The target is a DUF951 domain-containing protein from a Chloroflexota bacterium.

Target sequence: MAVEFHLGERLTLRKPHPCGGVEWRVERLGADVGIRCLTCGHYLLTPRRKLERAAKSHLPPASVEGAS

Starting antibody Fv, numbered sequentially along each chain: VH: QVHLVQSGSELKKPGASVKVSCKASGYPFTKLIIKWVRQAPGQGLEWMGWILADSGRSAYAQGFTGRFVFSLDTSVDTAFLEISSLKTEDTGIYYCATQKLPDVVDDDDDEGEREVWGRGTLVTVSS VL: QSVLTQPPSASGTPGQSVNISCSGSSSNIGLRPVYWYQQLPGTAPKLLIYRDDKRRSGVPDRFSGSKSDTSASLAISGLRSEDEADYYCATGDTSSPVMLFGGGTKLTVL

Computed backbone of the complex, before any changes:
């Protein structure tokens, strides 16, 4: 079990979205993972395994960073 | 294969408006992003912004947030660029370009390689 | 605003190599993928290089891209007369949802 995804998690993908954005938010968990481009808002549902291969890095959900 | 056909040349006076069209074919229109680029005579390229054909969400580069409006007519698979209150410095060639929006994430997919450009529309603004 | 700086011109003789630079910053080239476009006179731009160093299908292998820190470079080896064109780098910037073009470099093959 290599990688686990969490709701609200920000991912950086190796391949940019056609809008030029590289950051995505995990918005659905299941057999497929739902992600939304943080630049243009485009949503897609992709097999978990393909997302694991495409992810460059993970960032924590922004909801826990309510500081200052 | 996606093809883009742009409307013909335009000759306008300052203060008028112009609407450039970009008709797509060969792929479901609502699965495209349409990008707009300006090139003034003898000058470089400028990304003006983009519009998503499924939702109409758009973004404009700084400098293009006023008189420039992107729009769509999905019934005829066409994107539009409207420029209002034309100035002589708006003279240039306006390109549309497109890419397919992905349905899934696939690291082996070369969809980024499928960028397609229109031939450009010359807009001349002269008094 | 964020700027990608290219030399306004470059030149070489047939068979030589040339490099075209693109200087940016940590908010663009330092963080985002770089693209290179060729524009032949009177035509629309054509994507040559995407994601820093990957050639689009049909682009000869004498074209290559590279990037280090906040700068990128397009190398053209074995120059030919048909390579005479304008070349643009492009990338995203953290300050904008829209990509940037460099100022362009006119390549002359003497």
């Amino acid at each position: 079990m290599a990688v686990e995804f969490h709701l609200g998690e920000r991912l950086t993908l190796r391949k940019p979205h056609p809008c030029g954005g590289v950051e995505w938010r995990v918005e659905r968990l299941g057999a497929d993972v739902g992600i939304r481009c943080l630049t243009c808002g485009h949503y897609l549902l992709t097999p978990r395994r393909k997302l694991e291969r495409a992810a460059k890095s993970h960032l924590p959900p922004a909801s826990v960073e309510g500081a200052s | 294969q996606v093809h883009l056909v742009q409307s013909g040349s335009e000759l306008k006076k300052p203060g008028a408006s112009v609407k450039v069209s970009c008709k797509a074919s060969g792929y479901p229109f609502t699965k495209l992003i349409i990008k707009w680029v300006r090139q003034a005579p003898g000058q470089g390229l400028e990304w003006m912004g983009w519009i998503l054909a499924d939702s109409g969400r758009s973004a404009y580069a700084q400098g293009f947030t006023g008189r420039f409006v992107f729009s769509l007519d999905t019934s005829v698979d066409t994107a539009f660029l409207e420029i209002s209150s034309l100035k002589t410095e708006d003279t240039g060639i306006y390109y549309c370009a497109t890419q397919k929006l992905p349905d899934v994430v696939d690291d082996d997919d070369d969809e980024g390689e499928r960028e397609v450009w229109g031939r450009g529309t010359l807009v001349t603004v002269s008094s | 605003q964020s700027v990608l700086t290219q030399p306004p011109s470059a030149s070489g003789t047939p068979g030589q190599s040339v490099n075209i630079s693109c200087s940016g910053s940590s908010s663009n080239i330092g963080l985002r993928p770089v693209y290179w476009y060729q524009q032949l006179p009177g035509t629309a731009p054509k994507l040559l290089i995407y994601r820093d160093d990957k050639r689009r299908s049909g682009v000869p292998d004498r074209f290559s891209g590279s990037k280090s820190d906040t700068s990128a470079s397009l190398a053209i080896s074995g120059l030919r007369s048909e390579d005479e064109a304008d070349y643009y780098c492009a990338t995203g910037d953290t300050s904008s949802p829209v990509m940037l073009f460099g100022g362009g470099t006119k390549l002359t093959v003497l």

No measured binding data enter this document; every structure and every effect is predicted.

The first candidate has D to M at position H:109 and E to Q at position H:111, which together seem to leave predicted affinity intact. (H: and L: mark the antibody's heavy and light chains; target residues have no prefix.) H:M109 trades a backbone hydrogen bond to K15 for packing against K15 and W24, and H:Q111 reaches P18. The exchanges apparently balance, so the starting design remains the template, the best design so far.

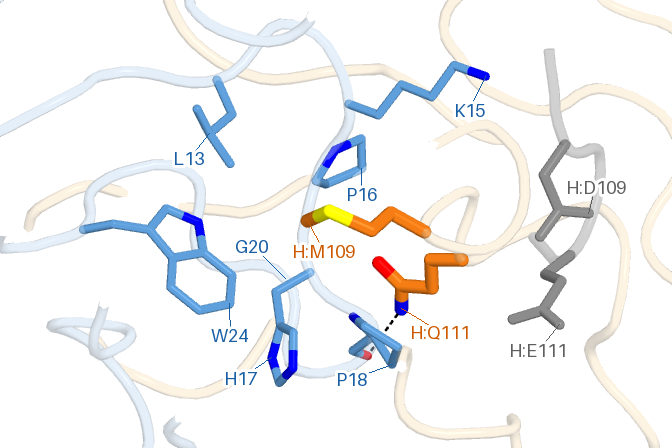
D to M at H:109 and E to Q at H:111 near K15, P18 and W24, with the old binder overlaid on the new pose (old side chains gray, new orange, target blue). Each close-up shows one of several predicted models, with close polar atoms joined by dashes; some don't hold up in repeat predictions, and the text doesn't count them.

Next come D to N at position H:108 and P to D at position L:97. Between template and candidate, neither is the better predicted binder. H:N108 gives up the salt bridge to R53 but hydrogen-bonds to K15, H:D106 switches its salt bridge from K50 to K15, and L:D97 meets T39. This basic surface seems to offer alternative polar partners. The template stays.

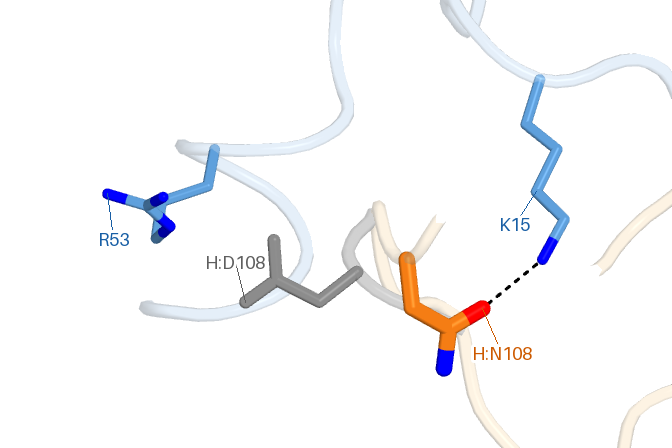
D to N at H:108, with K15 and R53.

Modeling suggests that, with D to G at position H:106 and R to Q at position L:32, the binder loses affinity. Glycine forfeits the salt bridge to K50 and the backbone hydrogen bond to K15, while L:Q32 only grazes V22, where arginine packed. Either loss could matter, and neither mutation is kept.

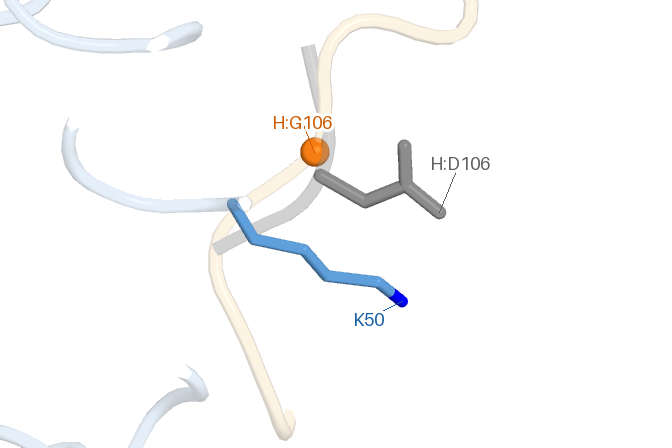
D to G at H:106, with K50.

Taken together, V to S at position H:105 and R to N at position L:32 appear to strongly disfavor binding in the model. The candidate cannot be placed reliably and is dropped. In the template, H:V105 nestles against L13, L44 and T46, a largely nonpolar patch that a small, polar serine probably suits poorly.

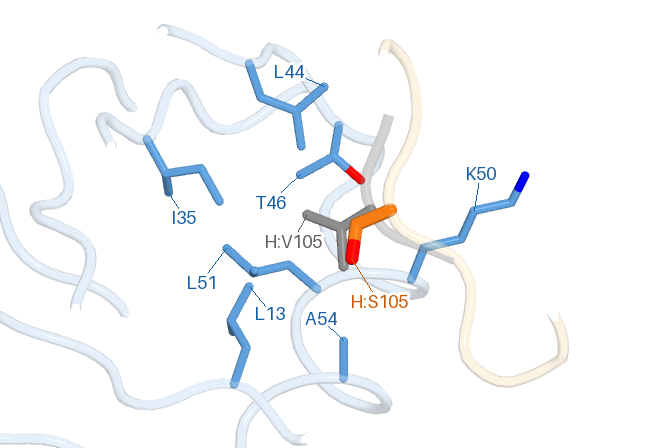
V to S at H:105, with L13, I35, L44 and T46.

Once I to K at position H:33 and M to L at position L:99 are introduced, the antibody becomes a far weaker predicted binder. H:I33 normally rests on P18 and C19, whereas L:M99 only brushes G20. A charge against that nonpolar surface is a plausible cause, though there is no trustworthy pose to check. Both mutations are discarded.

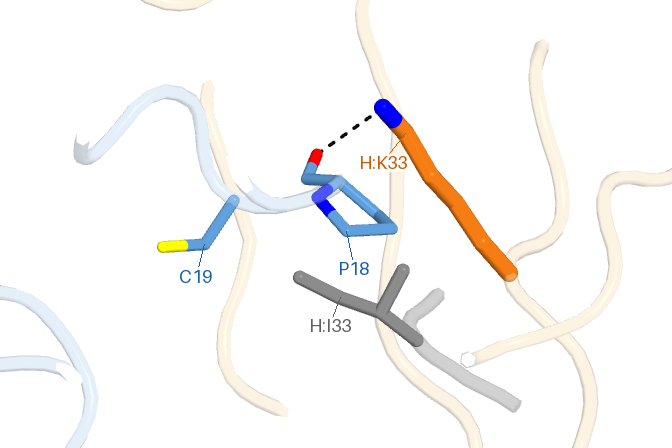
I to K at H:33, with P18 and C19.

If P to E at position H:102 and P to S at position L:33 go ahead, the template is expected to be matched as a binder. H:E102 keeps L44 but loses H17, P18 and the backbone hydrogen bond to H42, and L:S33 nearly lets go of P16. New contacts from H:D103 and H:V104 to K15 may compensate. The template keeps both prolines.

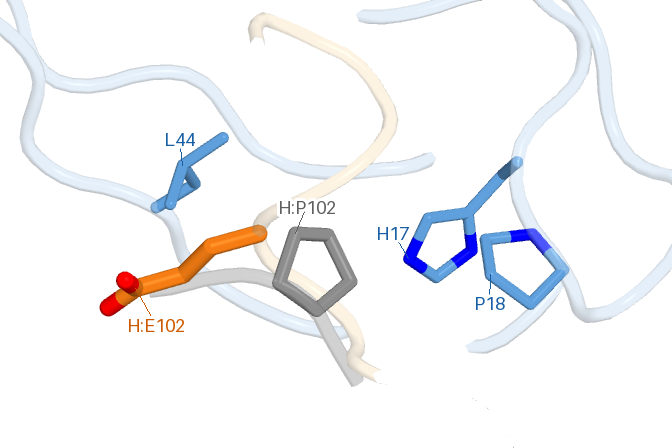
P to E at H:102, with H17, P18 and L44.

V to T at position H:104 with R to K at position L:32 seems to diminish predicted affinity. The original valine lies against T46 and P47, and the arginine against V22. Both mutations are conservative, and without a dependable pose the contacts cannot explain the decline. Neither is retained.

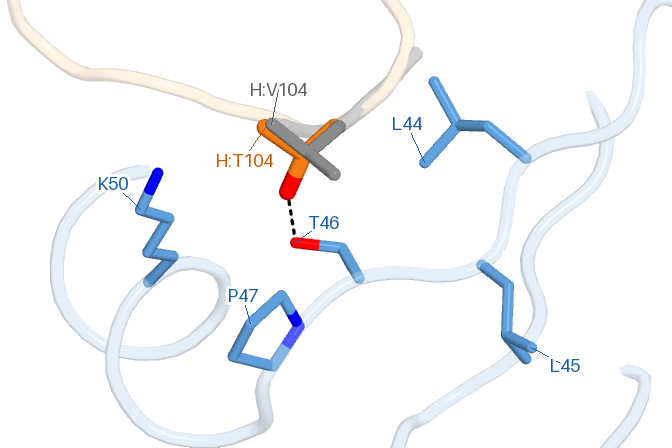
V to T at H:104, with T46, P47 and K50.

Another candidate pairs D to S at position H:54 with D to Q at position H:108. Neither it nor the template is predicted to bind better. H:D54 had only a glancing contact with H42 to lose, and H:Q108 replaces the R53 salt bridge with a backbone hydrogen bond to K15. That bridge again looks dispensable, and the template is unchanged.

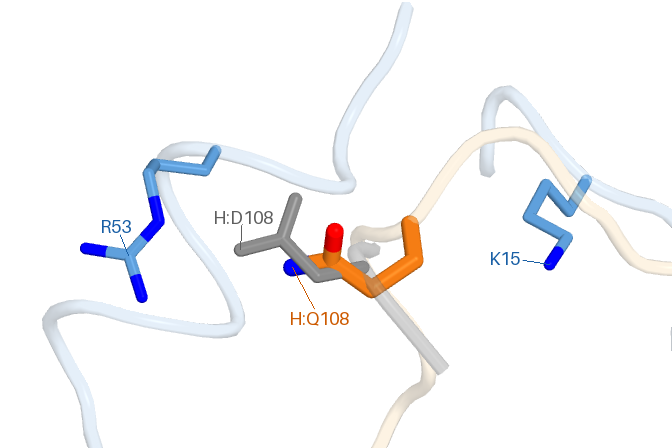
D to Q at H:108, with K15 and R53.

Modeling suggests that, with K to W at position H:100 and D to E at position H:106, the binder retains its affinity. Tryptophan, like lysine, hardly reaches P18. H:E106 leans on K15 but loses its backbone hydrogen bond there and its salt bridge to K50, so neither seems essential. The template stands.

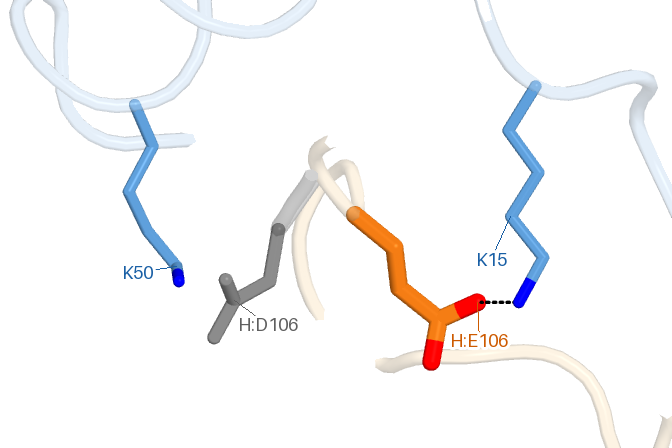
D to E at H:106, with K15 and K50.

As a pair, Q to S at position H:99 and P to F at position L:33 appear to disfavor binding in the model. The original residues touch P18 and P16, respectively. Serine may be too short, or phenylalanine may fit awkwardly, but the pose is too uncertain to tell. The pair is set aside.

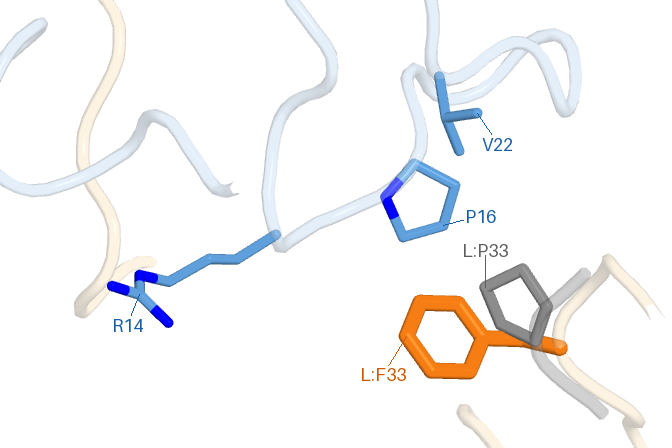
P to F at L:33, with R14, P16 and V22.

Once D to V at position H:107 and R to V at position L:32 are introduced, the antibody becomes a tighter predicted binder. The valines keep their predecessors' partners, A54 and V22, and L:Y35 gains packing against P16. Both partners are nonpolar, so valine probably covers them without the cost of stripping water from a charge. This candidate becomes the template.

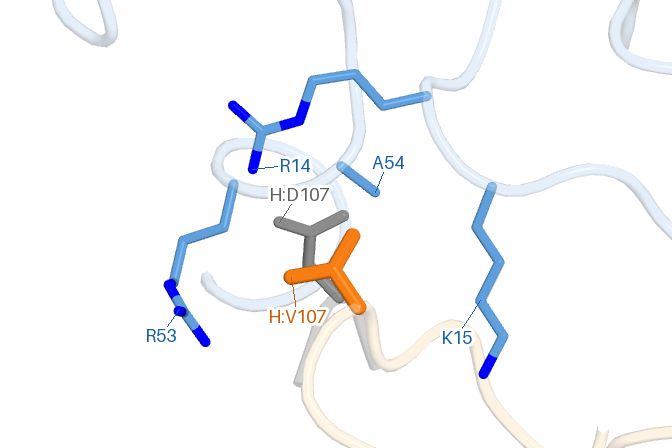
D to V at H:107, with R14, K15, R53 and A54.

If V to I at position H:105 and R to K at position L:51 go ahead, the template is expected to remain the better binder. Isoleucine keeps valine's contacts and adds W24 and I35, while L:K51 loses hold of K15. Crowding at H:105 or the light-chain loss may outweigh the extra packing. Neither mutation goes forward.

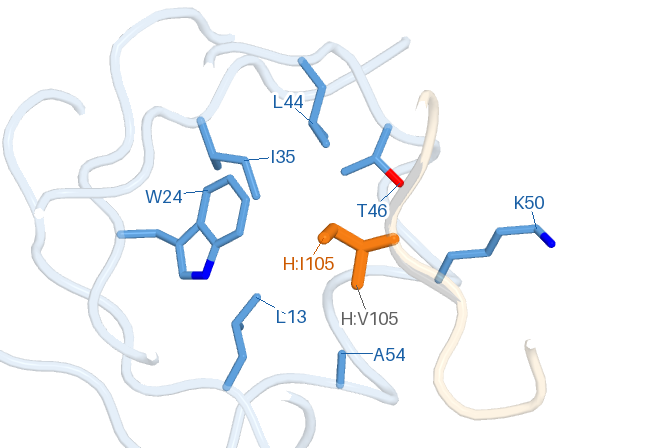
V to I at H:105, with L13, W24, I35, L44 and T46.

P to W at position H:102 with P to Y at position L:33 seems to enhance predicted affinity. Where proline touched H17 and P18, H:W102 also spans K15, P16, W24 and L44, with a backbone hydrogen bond to H42. L:Y33 shifts from P16 to lie along R14 and K15, pairing its backbone with that of R14. Broad rings plausibly suit these prolines and the long hydrocarbon stems of the basic residues. Both mutations enter the template.

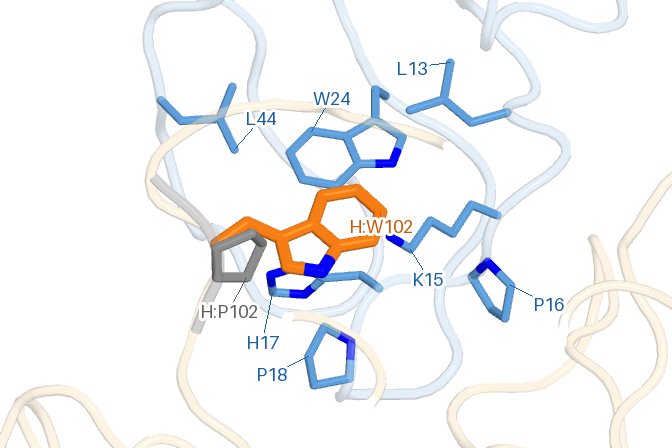
P to W at H:102, with K15, P16, H17, P18, W24 and L44.

Now consider D to E at position H:109 and Y to F at position L:33. Of template and candidate, the better predicted binder is the template, which is kept. H:E109 preserves the backbone hydrogen bond to K15, and L:F33 preserves tyrosine's interactions with R14 and K15. The contacts do not show why a missing hydroxyl or a longer acid would matter.

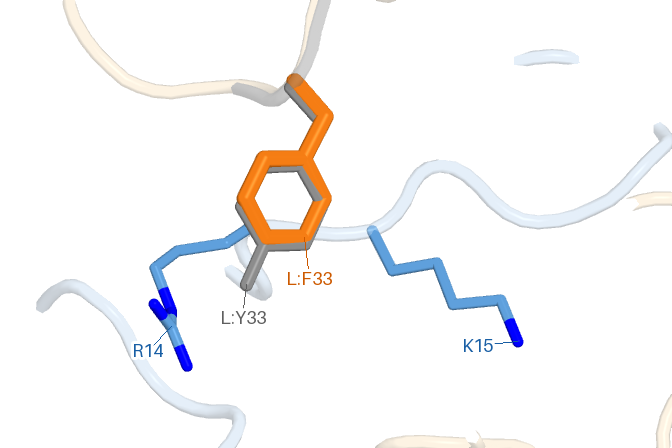
Y to F at L:33, with R14 and K15.

Modeling suggests that, with Q to F at position H:99 and W to S at position H:102, the binder loses a great deal of affinity. H:F99 still meets P18, but H:S102 retains only the backbone hydrogen bond to H42. Losing tryptophan's broad packing is the likeliest cause, although phenylalanine may contribute. The candidate is dropped.

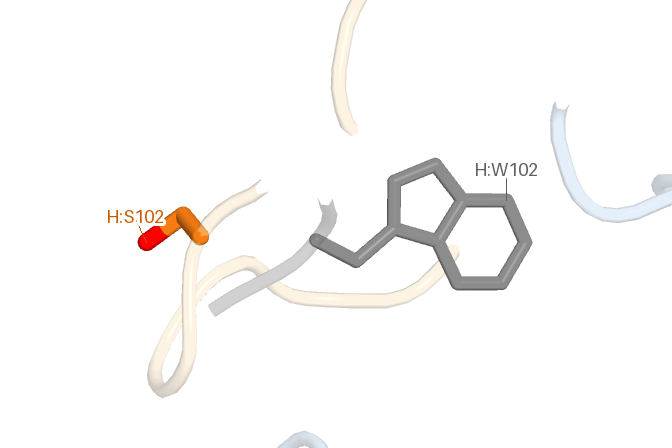
W to S at H:102, with the old binder overlaid on the new pose.

Taken together, I to T at position H:33 and Y to L at position L:35 appear to sharply disfavor predicted binding. H:T33 holds P18 but loses C19, and L:L35 no longer reaches P16. Both smaller side chains seem to loosen the fit around the same target loop, and neither is kept.

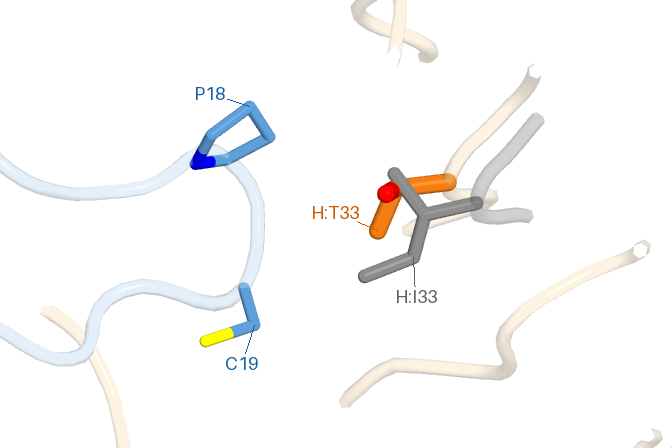
I to T at H:33, with P18 and C19.

Once V to E at position H:104 and G to S at position H:112 are introduced, the antibody is predicted to bind more tightly. In the current template, valine only skims the stretch from L44 to P47; glutamate rests against T46 and forms a salt bridge with K50. H:S112 adds a hydrogen bond to K15 where glycine had no stable contact. Giving both lysines a new polar partner probably helps, even though L:R51 now sits near the like charge of K15. This candidate becomes the template.

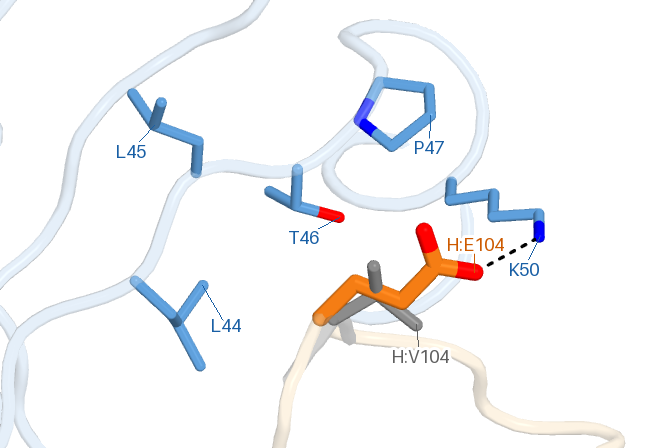
V to E at H:104, with L44, L45, T46, P47 and K50.

If I to F at position H:33 and D to E at position H:108 go ahead, the template is expected to be by far the better binder. H:E108 keeps the R53 salt bridge, and H:F33 adds H17 and C40 to its contacts with P18 and C19. No lost contact explains the drop. Since H:108 has tolerated other mutations, an oversized ring at H:33 is the likelier cause. The template stays.

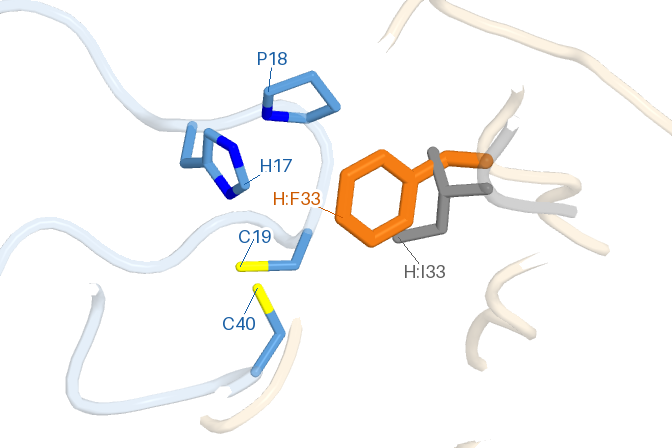
I to F at H:33, with H17, P18, C19 and C40.

The best design overall carries H:W102, H:E104, H:V107, H:S112, L:V32 and L:Y33. It is predicted to bind far better than the starting antibody, and its interface is modeled with confidence.

Final sequence: VH: QVHLVQSGSELKKPGASVKVSCKASGYPFTKLIIKWVRQAPGQGLEWMGWILADSGRSAYAQGFTGRFVFSLDTSVDTAFLEISSLKTEDTGIYYCATQKLWDEVDVDDDESEREVWGRGTLVTVSS VL: QSVLTQPPSASGTPGQSVNISCSGSSSNIGLVYVYWYQQLPGTAPKLLIYRDDKRRSGVPDRFSGSKSDTSASLAISGLRSEDEADYYCATGDTSSPVMLFGGGTKLTVL

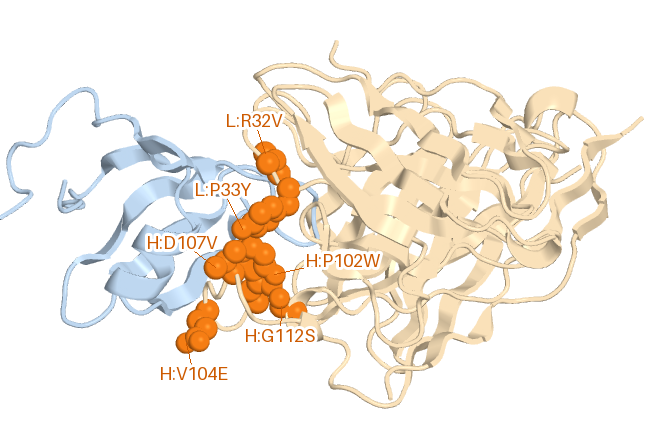
The whole final complex, with the target pale blue, the binder pale orange and the side chains that differ from the start as orange spheres.

The predictions favor a binder that closely wraps the target loop from R14 to C19, although mutations came in pairs, so each residue's share is an inference. They favor tryptophan at H:102 across K15 to P18, tyrosine at L:33 along R14 and K15, tyrosine at L:35 on P16, and isoleucine at H:33 on P18 and C19, with glutamine at H:99 also meeting P18. Compact, nonpolar valines suit H:105 against L13 and L44, L:32 against V22, and H:107, which finally rests on R14. Polar partners for the target's lysines complete the interface: glutamate at H:104 for K50 and serine at H:112 for K15.

The same predictions argue against charged, smaller polar or bulky aromatic residues at H:33, serine or isoleucine at H:105, and shrinking H:W102 to serine. They give little reason to guard the salt bridge from H:108 to R53, or to choose a larger side chain merely because it touches more of the target.